A phenylalanine on a β-strand of the target is the landmark of this site: a large, nonpolar side chain that a binder can cover. The target is a thioesterase domain-containing protein from Dothideomycetidae, and the sequence shown may be only one of its domains.

Target sequence: MSRDLKPSGEDSLFADVLKTPRTIRSCLTFYTKPPVAQERIEEVHTLMTIGDGVNGHPRIMHGGIVATIIDEGMGILQSANWERDHMSEVATGRAEGELPPEGYSFFTAELKIRYLKPVATQAPLIVSARYVKREGRKEWIVAEVKQRVGADEDYYGDEIVCATGEALFIRPKKPISKL

The binder is a 72-residue miniprotein, and the design that serves as the first baseline is this one.

Starting binder sequence: MKKFDTYIKPGYNFEDDISDEELEKIAEKIEEKLKEIENKSAEEVFKELEKIAKKYEFLKALLHSLKKMVKN

Co-folded model of the target and the binder:
Amino acid sequence: MSRDLKPSGEDSLFADVLKTPRTIRSCLTFYTKPPVAQERIEEVHTLMTIGDGVNGHPRIMHGGIVATIIDEGMGILQSANWERDHMSEVATGRAEGELPPEGYSFFTAELKIRYLKPVATQAPLIVSARYVKREGRKEWIVAEVKQRVGADEDYYGDEIVCATGEALFIRPKKPISKL
Amino acid sequence: MKKFDTYIKPGYNFEDDISDEELEKIAEKIEEKLKEIENKSAEEVFKELEKIAKKYEFLKALLHSLKKMVKN
Repeated sequence: MSRDLKPSGEDSLFADVLKTPRTIRSCLTFYTKPPVAQERIEEVHTLMTIGDGVNGHPRIMHGGIVATIIDEGMGILQSANWERDHMSEVATGRAEGELPPEGYSFFTAELKIRYLKPVATQAPLIVSARYVKREGRKEWIVAEVKQRVGADEDYYGDEIVCATGEALFIRPKKPISKL
Repeated sequence: MKKFDTYIKPGYNFEDDISDEELEKIAEKIEEKLKEIENKSAEEVFKELEKIAKKYEFLKALLHSLKKMVKN
């Protein structure tokens, strides 16, 4: 899932600054569709390939960027559901337009990261994010950063969990443009 | 998940010579093929998907992850 650069500057980090051949070189999101249209997407997976512009140690992702891509992977789960809910409301005549209202993006209230193994740069990774709990405007999300181990591209042995995240997000009551 | 009704939302790719429009079409094709797992062996479906993804390292990584999801 790719962020779009907006006139307001919303999402500029992933839509612009980190969308380069040296940073996040490619991305794609995938998930299992809920069997019932009214159910939410419970988990998303974001595949990224990483350049050499986000190193800490050589060929190892800077720890702050690991936290940043975890936060983004969690936000993609929220954005996917926000868009899905909007389209449901359009279908029933309660809303209009192709996009939901701007300014209701979640705030990250808490983000806890555990670093388990180095995250290799110049390599692909998966950020998998899933809900733990949703309660009103609060959402608790967990995520993993996973990378494939082995030199052989045909080796399907093991993805390893390199890092994990636990977060609390809060949706604003009013659009950010009114703050 | 034993039933495999997957949505693939394409983003972008700077690593391969592929346009955003071409990536979108490939993602749709992969989605449609994945639905065939209910009627064919997963092994057969992934052999076909590998032909689609052969040119692109990015998509090989995607298929690896999708295989693990189907297996689980």

The landmark is Phe30. Its strand also carries Arg25, Ser26, Cys27, Leu28, Thr29, Tyr31 and Thr32, with Leu47 and Thr49 on a strand nearby. The binder meets it in two ways. Its first strand, around residues 6 to 13, pairs backbone to backbone with the target's strand, while its third helix, from about residue 58 to 71, lays side chains over Leu28, Phe30 and Leu47. No experiment stands behind what follows: the structures are models, and each effect is called from how a structure prediction model rates the interface.

The first variant makes two edits in the binder's first strand: threonine 6 to valine and tyrosine 7 to glutamate. Thr6 lies close to the target's Tyr31 and Thr32 with little real contact, while Tyr7 pairs with Tyr31 through the backbone and rests against Tyr31 and Lys33. If the binder takes on both edits, its engagement with the target will likely be enhanced, so they enter the baseline. Val6 now sits near Phe30, Tyr31 and Lys33, and Glu7 keeps the backbone pairing while adding a hydrogen bond to Tyr31. Valine's nonpolar side chain may suit the neighborhood of Phe30, but the two edits cannot be credited separately.

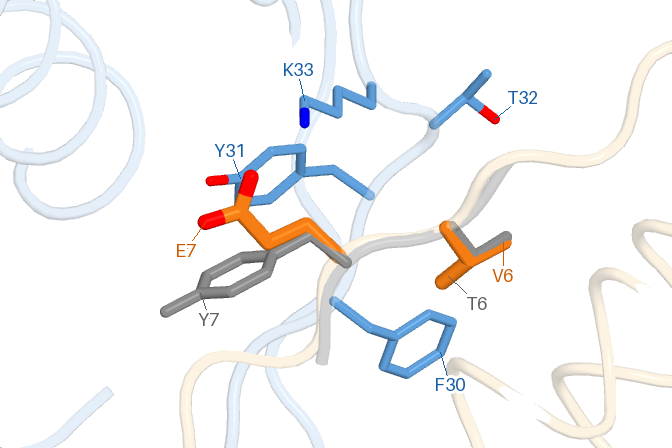
Tyrosine 7 to glutamate and threonine 6 to valine, with the old side chains in gray, the new ones in orange and the target's Phe30, Tyr31, Thr32 and Lys33 in blue. Only one of the repeated predictions is pictured each time, with dashes for its possible hydrogen bonds; some don't hold up in repeat predictions, and the text doesn't count them.

The next variant moves to the third helix: phenylalanine 58 to leucine and lysine 68 to threonine. Phe58 covers the target's Ser26, Cys27, Leu28, Leu47 and Thr49, and Lys68 forms a salt bridge with Glu159. If these edits are made, predicted binding to the target is likely to be better, and both are carried forward. Leu58 keeps every neighbor except Thr49, and Thr68 trades the salt bridge for a hydrogen bond to Arg148. Leucine is smaller but still nonpolar, which probably lets it go on matching Leu28 and Leu47; how much each edit contributes is unresolved.

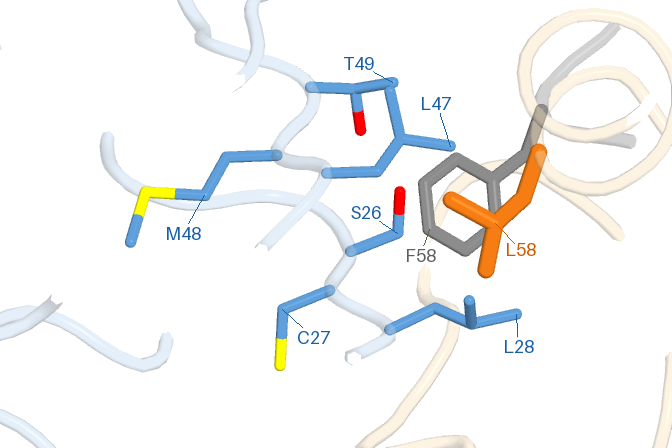
Phenylalanine 58 to leucine, beside the target's Ser26, Cys27, Leu28, Leu47, Met48 and Thr49.

Further along the same helix, leucine 62 to isoleucine is joined by leucine 66 to methionine. Leu62 covers the target's Leu28 and Phe30, and Leu66 covers Phe30. Binding was evaluated computationally for this pair, which is predicted to hurt it, so the baseline stays put. Yet Ile62 keeps both neighbors and adds Leu47, and Met66 still meets Phe30. The binder's Val6 does lose its touch on Phe30, but these contacts don't really explain the drop.

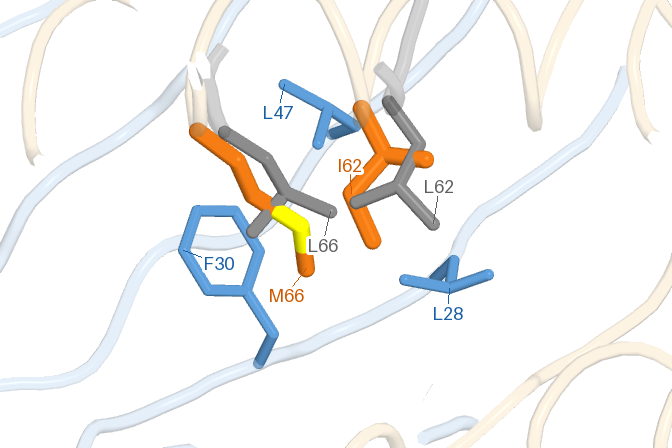
Leucine 62 to isoleucine and leucine 66 to methionine, near the target's Leu28, Phe30 and Leu47.

Three edits come together at the far end of the first strand and the loop after it: lysine 9 to asparagine, phenylalanine 14 to tyrosine and glutamate 15 to aspartate. Lys9 pairs through its backbone with the target's Met1 and Thr29 and leans on Met1 and Tyr31. Phe14 covers Lys19, Thr20, Pro21 and Arg25, and Glu15 forms a salt bridge with Arg25 and a hydrogen bond to Thr49. If the binder takes on all three, its engagement with the target will likely be preserved, and the baseline is unchanged. Asn9 keeps only its backbone bonds, Tyr14 keeps all its neighbors, and Asp15 holds the salt bridge. Keeping an aromatic ring at 14 and a negative charge at 15 plausibly accounts for the small effect.

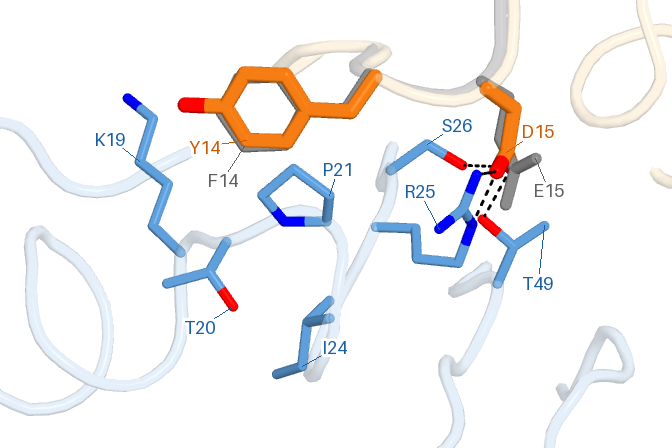
Phenylalanine 14 to tyrosine and glutamate 15 to aspartate, around the target's Lys19, Thr20, Pro21, Ile24, Arg25, Ser26 and Thr49.

Back on the third helix, leucine 58 returns to phenylalanine while serine 65 becomes aspartate. Leu58 covers the target's Ser26, Cys27, Leu28 and Leu47; Ser65 sits against Phe30. If these edits are made, binding to the target is likely to be poorer, and neither is kept. Phe58 regains Thr49, and Asp65 finds a salt bridge with Arg148 but also lies close to Glu159, another negative charge. That repulsion, along with a charge placed beside nonpolar Phe30, may outweigh the new salt bridge.

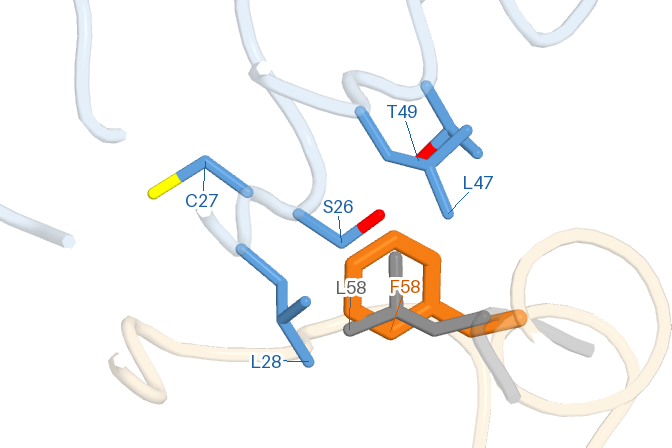
Leucine 58 to phenylalanine, with the target's Ser26, Cys27, Leu28, Leu47 and Thr49.

The following variant pairs proline 10 to tyrosine, in the first strand, with leucine 62 to phenylalanine, in the helix. Pro10 has a backbone hydrogen bond with the target's Met1, and Leu62 covers Leu28 and Phe30. Binding was evaluated in the model for this pair, which is predicted to hurt it badly; the baseline stands. Tyr10 loses the bond to Met1 and gains only slight proximity to Cys27 and Leu28, while Phe62 keeps its two neighbors. Both new side chains are bulkier, so crowding is a reasonable guess, though the contacts can't say which edit does the damage.

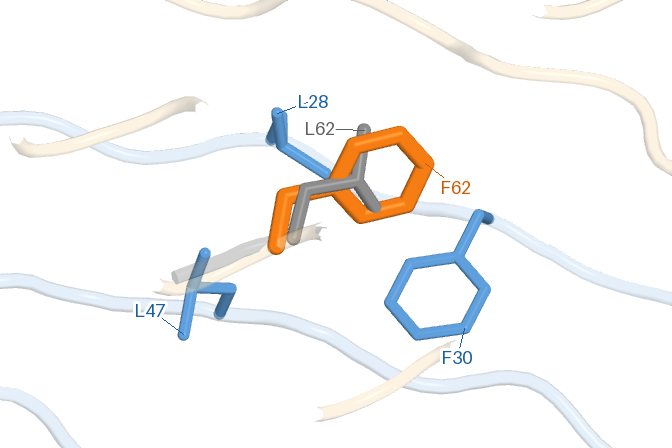
Leucine 62 to phenylalanine, facing the target's Leu28, Phe30 and Leu47.

Now glutamate 7 goes back to tyrosine, and phenylalanine 14 becomes tryptophan. Glu7 pairs with the target's Tyr31 through the backbone and adds a further hydrogen bond to it; Phe14 covers Lys19, Thr20, Pro21 and Arg25. If the binder takes on this pair, its predicted engagement with the target will likely be preserved, and the baseline is kept. Tyr7 gives up the extra bond but reaches Lys33, and Trp14 retains all of Phe14's contacts. One large aromatic side chain probably stands in for another at 14.

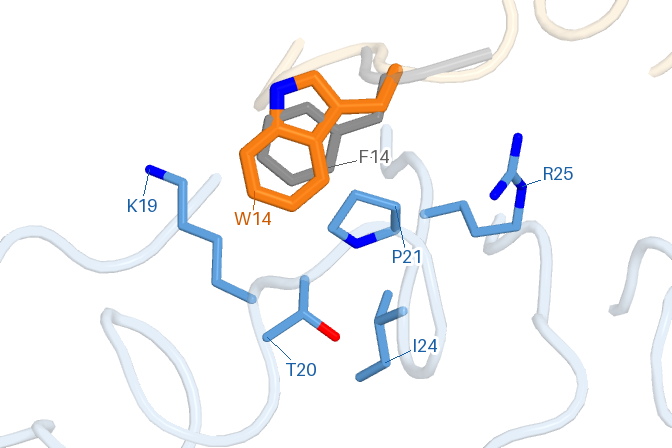
Phenylalanine 14 to tryptophan, by the target's Lys19, Thr20, Pro21, Ile24 and Arg25.

The same two positions change again, with glutamate 7 to lysine and phenylalanine 14 to methionine, starting from the contacts just described. If these edits are made, binding to the target is likely to be comparable, so nothing is carried forward. Lys7 keeps the backbone pairing with Tyr31 and touches Lys33, a neighbor of like charge. Elsewhere, the binder's Asp5 gains a salt bridge with Lys33, and its Lys9 gains one with Glu83. Met14 keeps every contact of Phe14, which suggests that a sizable nonpolar side chain can serve there without a ring.

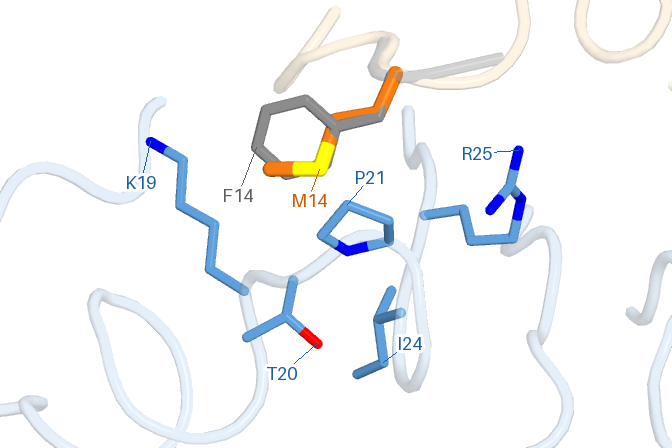
Phenylalanine 14 to methionine, among the target's Lys19, Thr20, Pro21, Ile24 and Arg25.

On the helix, leucine 58 to phenylalanine comes with leucine 62 to tyrosine. Leu58 covers the target's Ser26, Cys27, Leu28 and Leu47, and Leu62 covers Leu28 and Phe30. Binding was evaluated computationally for the two, which are predicted to hurt it severely, and the baseline holds. Phe58 now reaches only Leu47, while Tyr62 still meets Leu28 and Phe30. Tyrosine brings a polar hydroxyl into a nonpolar area, a possible reason, though the shift at 58 may matter as much.

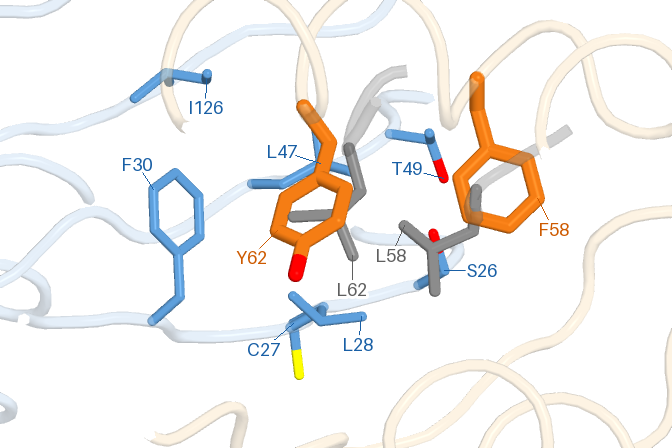
Leucine 58 to phenylalanine and leucine 62 to tyrosine, near the target's Ser26, Cys27, Leu28, Phe30, Leu47, Thr49 and Ile126.

Near the end of the first strand, tyrosine 12 to glutamate joins glutamate 15 to aspartate. Tyr12 touches the target's Ser2, Lys19, Ile24, Arg25, Ser26 and Cys27, its side chain bonds to the backbone of Ile24, and its own backbone pairs with Cys27. Glu15 holds Arg25 and Thr49. If the binder takes on both edits, its engagement with the target will likely be preserved; the baseline does not move. Glu12 loses Ile24 and Arg25 but bonds to Ser2 and keeps the pairing with Cys27, and Asp15 keeps its salt bridge with Arg25. The surviving backbone pairing and charge match may cushion the loss.

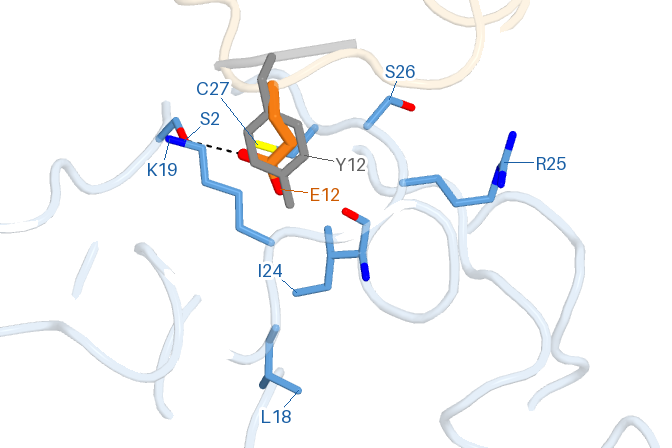
Tyrosine 12 to glutamate, with the target's Ser2, Leu18, Lys19, Ile24, Arg25, Ser26 and Cys27.

Three separate places change at once in the next variant: isoleucine 8 to tyrosine, phenylalanine 14 to isoleucine and leucine 58 to glutamate. Ile8 rests on the target's Leu28, Phe14 on the Lys19 to Pro21 stretch and Arg25, and Leu58 on Ser26, Cys27, Leu28 and Leu47. If these edits are made, predicted binding is likely to be far poorer, and all three are dropped. The model no longer places the binder reliably, so no new contacts can be read. A charged glutamate against Leu28 and Leu47 is a likely contributor, but the edits can't be separated.

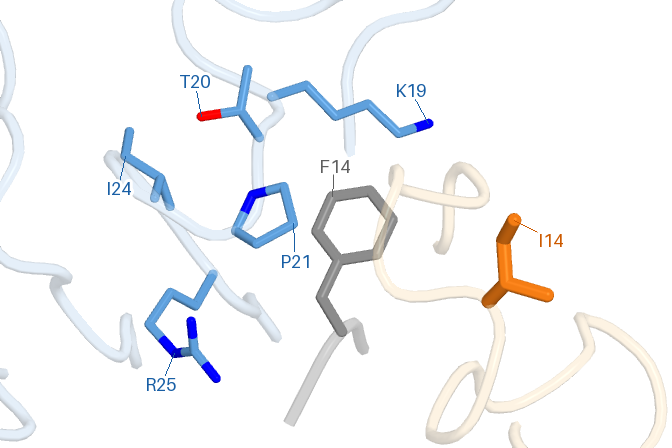
Phenylalanine 14 to isoleucine, laid onto the earlier design's pose beside the target's Lys19, Thr20, Pro21, Ile24 and Arg25.

Lysine 9 to arginine is next, together with phenylalanine 14 to glutamate. Lys9 pairs with the target's Met1 and Thr29 and leans on Met1 and Tyr31; Phe14 has its usual cluster of Lys19, Thr20, Pro21 and Arg25. Binding was evaluated in the model for this pair, which is predicted to hurt it, leaving the baseline as it was. Arg9 loses Met1 but gains Ala80 and a salt bridge with Glu83. Glu14 keeps its backbone bond to Arg25 but no longer covers that residue's side chain. A charged side chain is perhaps a weaker cover here than the nonpolar or aromatic ones.

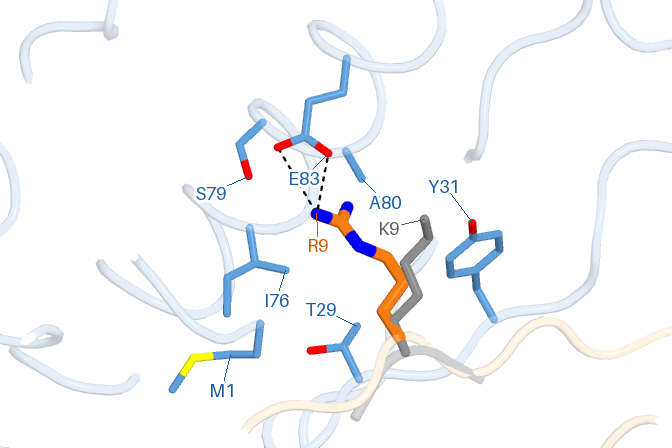
Lysine 9 to arginine, close to the target's Met1, Thr29, Tyr31, Ile76, Ser79, Ala80 and Glu83.

The next variant combines tyrosine 12 to valine, on the strand, with leucine 62 to aspartate, on the helix. Tyr12 has the broad set of contacts from Ser2 to Cys27 described above, and Leu62 covers the target's Leu28 and Phe30. If the binder takes on both, its predicted engagement with the target will likely be severely impaired, so neither is adopted. No dependable placement remains from which to read contacts. Putting a negative charge against Leu28 and Phe30 is the likeliest trouble, though valine's part is unknown.

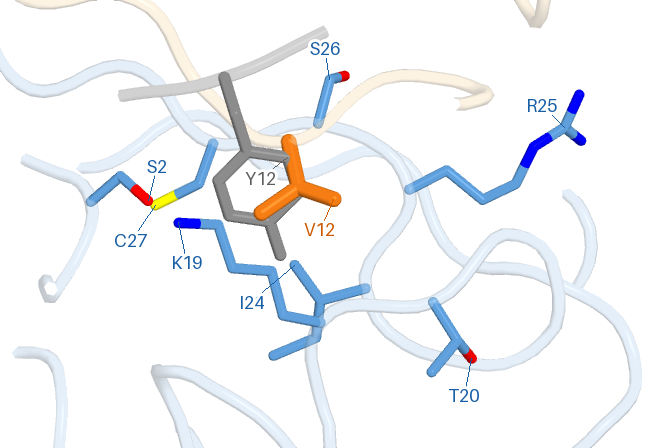
Tyrosine 12 to valine, around the target's Ser2, Lys19, Thr20, Ile24, Arg25, Ser26 and Cys27.

Two acidic residues are then neutralized: glutamate 7 to alanine and glutamate 15 to glutamine. Glu7 bonds with the target's Tyr31, and Glu15 makes the salt bridge with Arg25 and the hydrogen bond to Thr49. If these edits are made, binding to the target is likely to be comparable, and the baseline remains. Ala7 keeps the backbone pairing, while Gln15 loses both polar bonds and merely hovers near Arg25 and Thr49. The strand pairing probably matters more than the side chain at 7.

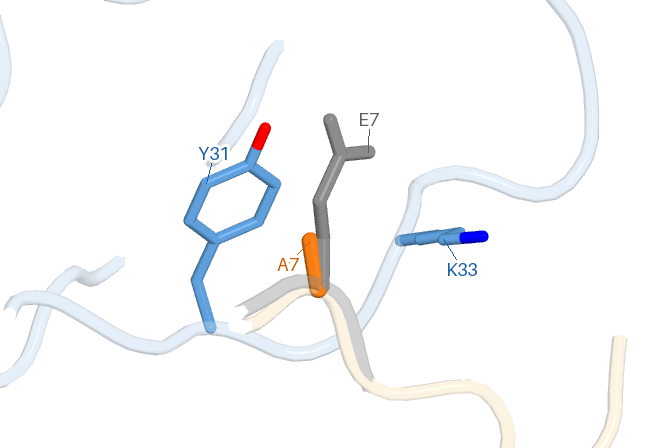
Glutamate 7 to alanine, next to the target's Tyr31 and Lys33.

Three first-strand edits follow: glutamate 7 to aspartate, isoleucine 8 to threonine and glycine 11 to glutamate. Glu7 bonds with the target's Tyr31, Ile8 rests on Leu28, and Gly11 pairs with Cys27 through the backbone. Binding was evaluated computationally for the trio, which is predicted to hurt it, so none is kept. Asp7 adds a salt bridge with Lys33, Thr8 shifts from Leu28 to Phe30, and Glu11 keeps its pairing while touching Met1 and Arg3. Backbone bonds from the binder's Lys9 and Pro10 to Met1 disappear, which may offset the new salt bridge.

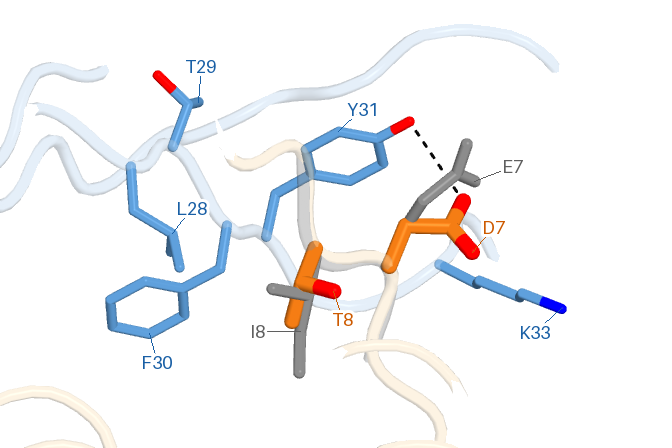
Glutamate 7 to aspartate and isoleucine 8 to threonine, by the target's Leu28, Thr29, Phe30, Tyr31 and Lys33.

Glutamate 7 to aspartate appears again, now with isoleucine 8 to glutamate; the old contacts are those to Tyr31 and Leu28. If the binder takes on this pair, its engagement with the target will likely be severely impaired, and the baseline is retained. The modelled placement is too uncertain to give contacts. A charge in place of a nonpolar side chain beside Leu28 is a plausible cause.

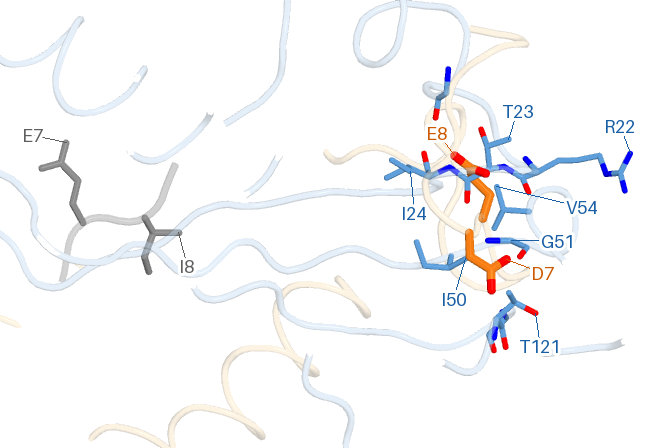
Glutamate 7 to aspartate and isoleucine 8 to glutamate, laid onto the earlier design's pose, with the target's Leu18, Arg22, Thr23, Ile24, Ile50, Gly51, Val54, Thr121 and Gln122.

On the third helix, leucine 58 to asparagine is tried with lysine 67 to leucine. Leu58 covers the target's Ser26, Cys27, Leu28 and Leu47, and Lys67 rests on Tyr156. If these edits are made, predicted binding is likely to be poorer, and both are set aside. Asn58 keeps just a hydrogen bond to Ser26, while Leu67 stays on Tyr156. Polar asparagine has probably given up the nonpolar cover over Leu28 and Leu47.

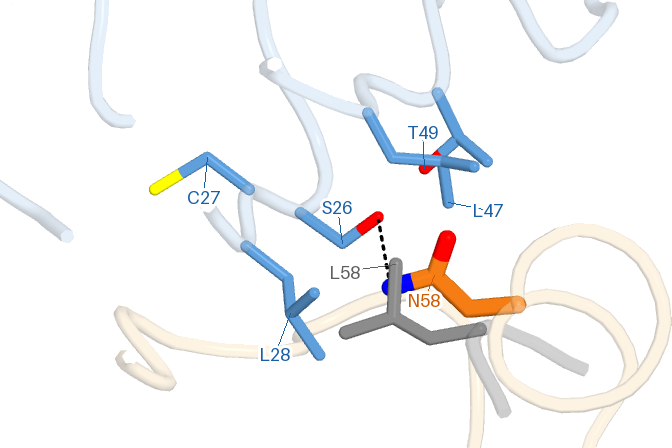
Leucine 58 to asparagine, beside the target's Ser26, Cys27, Leu28, Leu47 and Thr49.

Another variant carries asparagine 13 to aspartate at the end of the first strand, glutamate 43 to aspartate in the second helix, and serine 65 to alanine in the third. Asn13 touches the target's Ser26, Glu43 has no lasting contact with the target, and Ser65 sits against Phe30. Binding was evaluated in the model for all three, which together are predicted to help it, and they join the baseline. The listed contacts are unchanged, so they don't explain the gain. Losing serine's polar hydroxyl beside Phe30 may help, but no edit can be singled out.

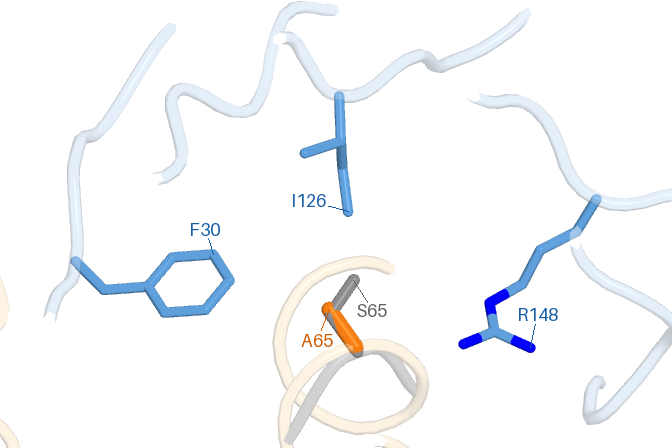
Serine 65 to alanine, near the target's Phe30, Ile126 and Arg148.

That variant is the overall best, and its predicted binding is far better than the starting design's. It carries valine 6, glutamate 7, aspartate 13, aspartate 43, leucine 58, alanine 65 and threonine 68.

Final binder sequence: MKKFDVEIKPGYDFEDDISDEELEKIAEKIEEKLKEIENKSADEVFKELEKIAKKYELLKALLHALKTMVKN

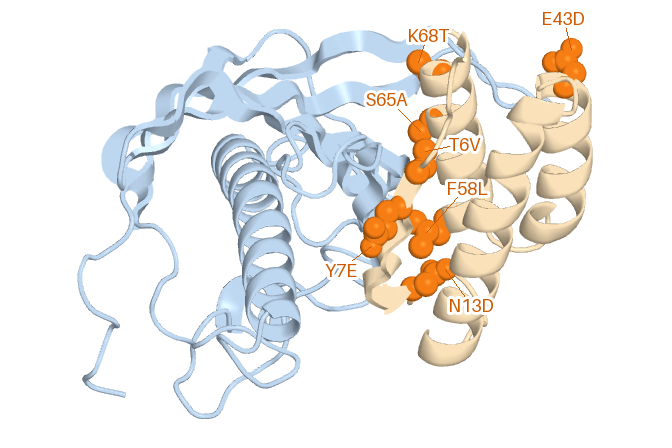
The whole final complex, with the target in pale blue, the binder in pale orange and the side chains that differ from the start as orange spheres.

What the predictions favor is a nonpolar helix face over Leu28, Phe30 and Leu47, beside a strand that keeps its backbone pairing with the target. On the helix, leucine looks best at 58 and 62, and a small alanine suits 65. Every replacement of these leucines comes out worse, though always alongside another edit. On the strand, isoleucine 8 should stay nonpolar, again with that caveat, while position 7 accepts glutamate, tyrosine, lysine or alanine as long as it pairs with Tyr31. Position 14 wants a sizable nonpolar or aromatic side chain against Lys19, Thr20 and Pro21. Positions 12 and 15 are more forgiving: glutamate at 12, and aspartate or glutamine at 15, are tolerated in the combinations tried. The main thing to avoid is a charge facing Leu28, Phe30 or Leu47; extra bulk at 10 or 62 is also suspect.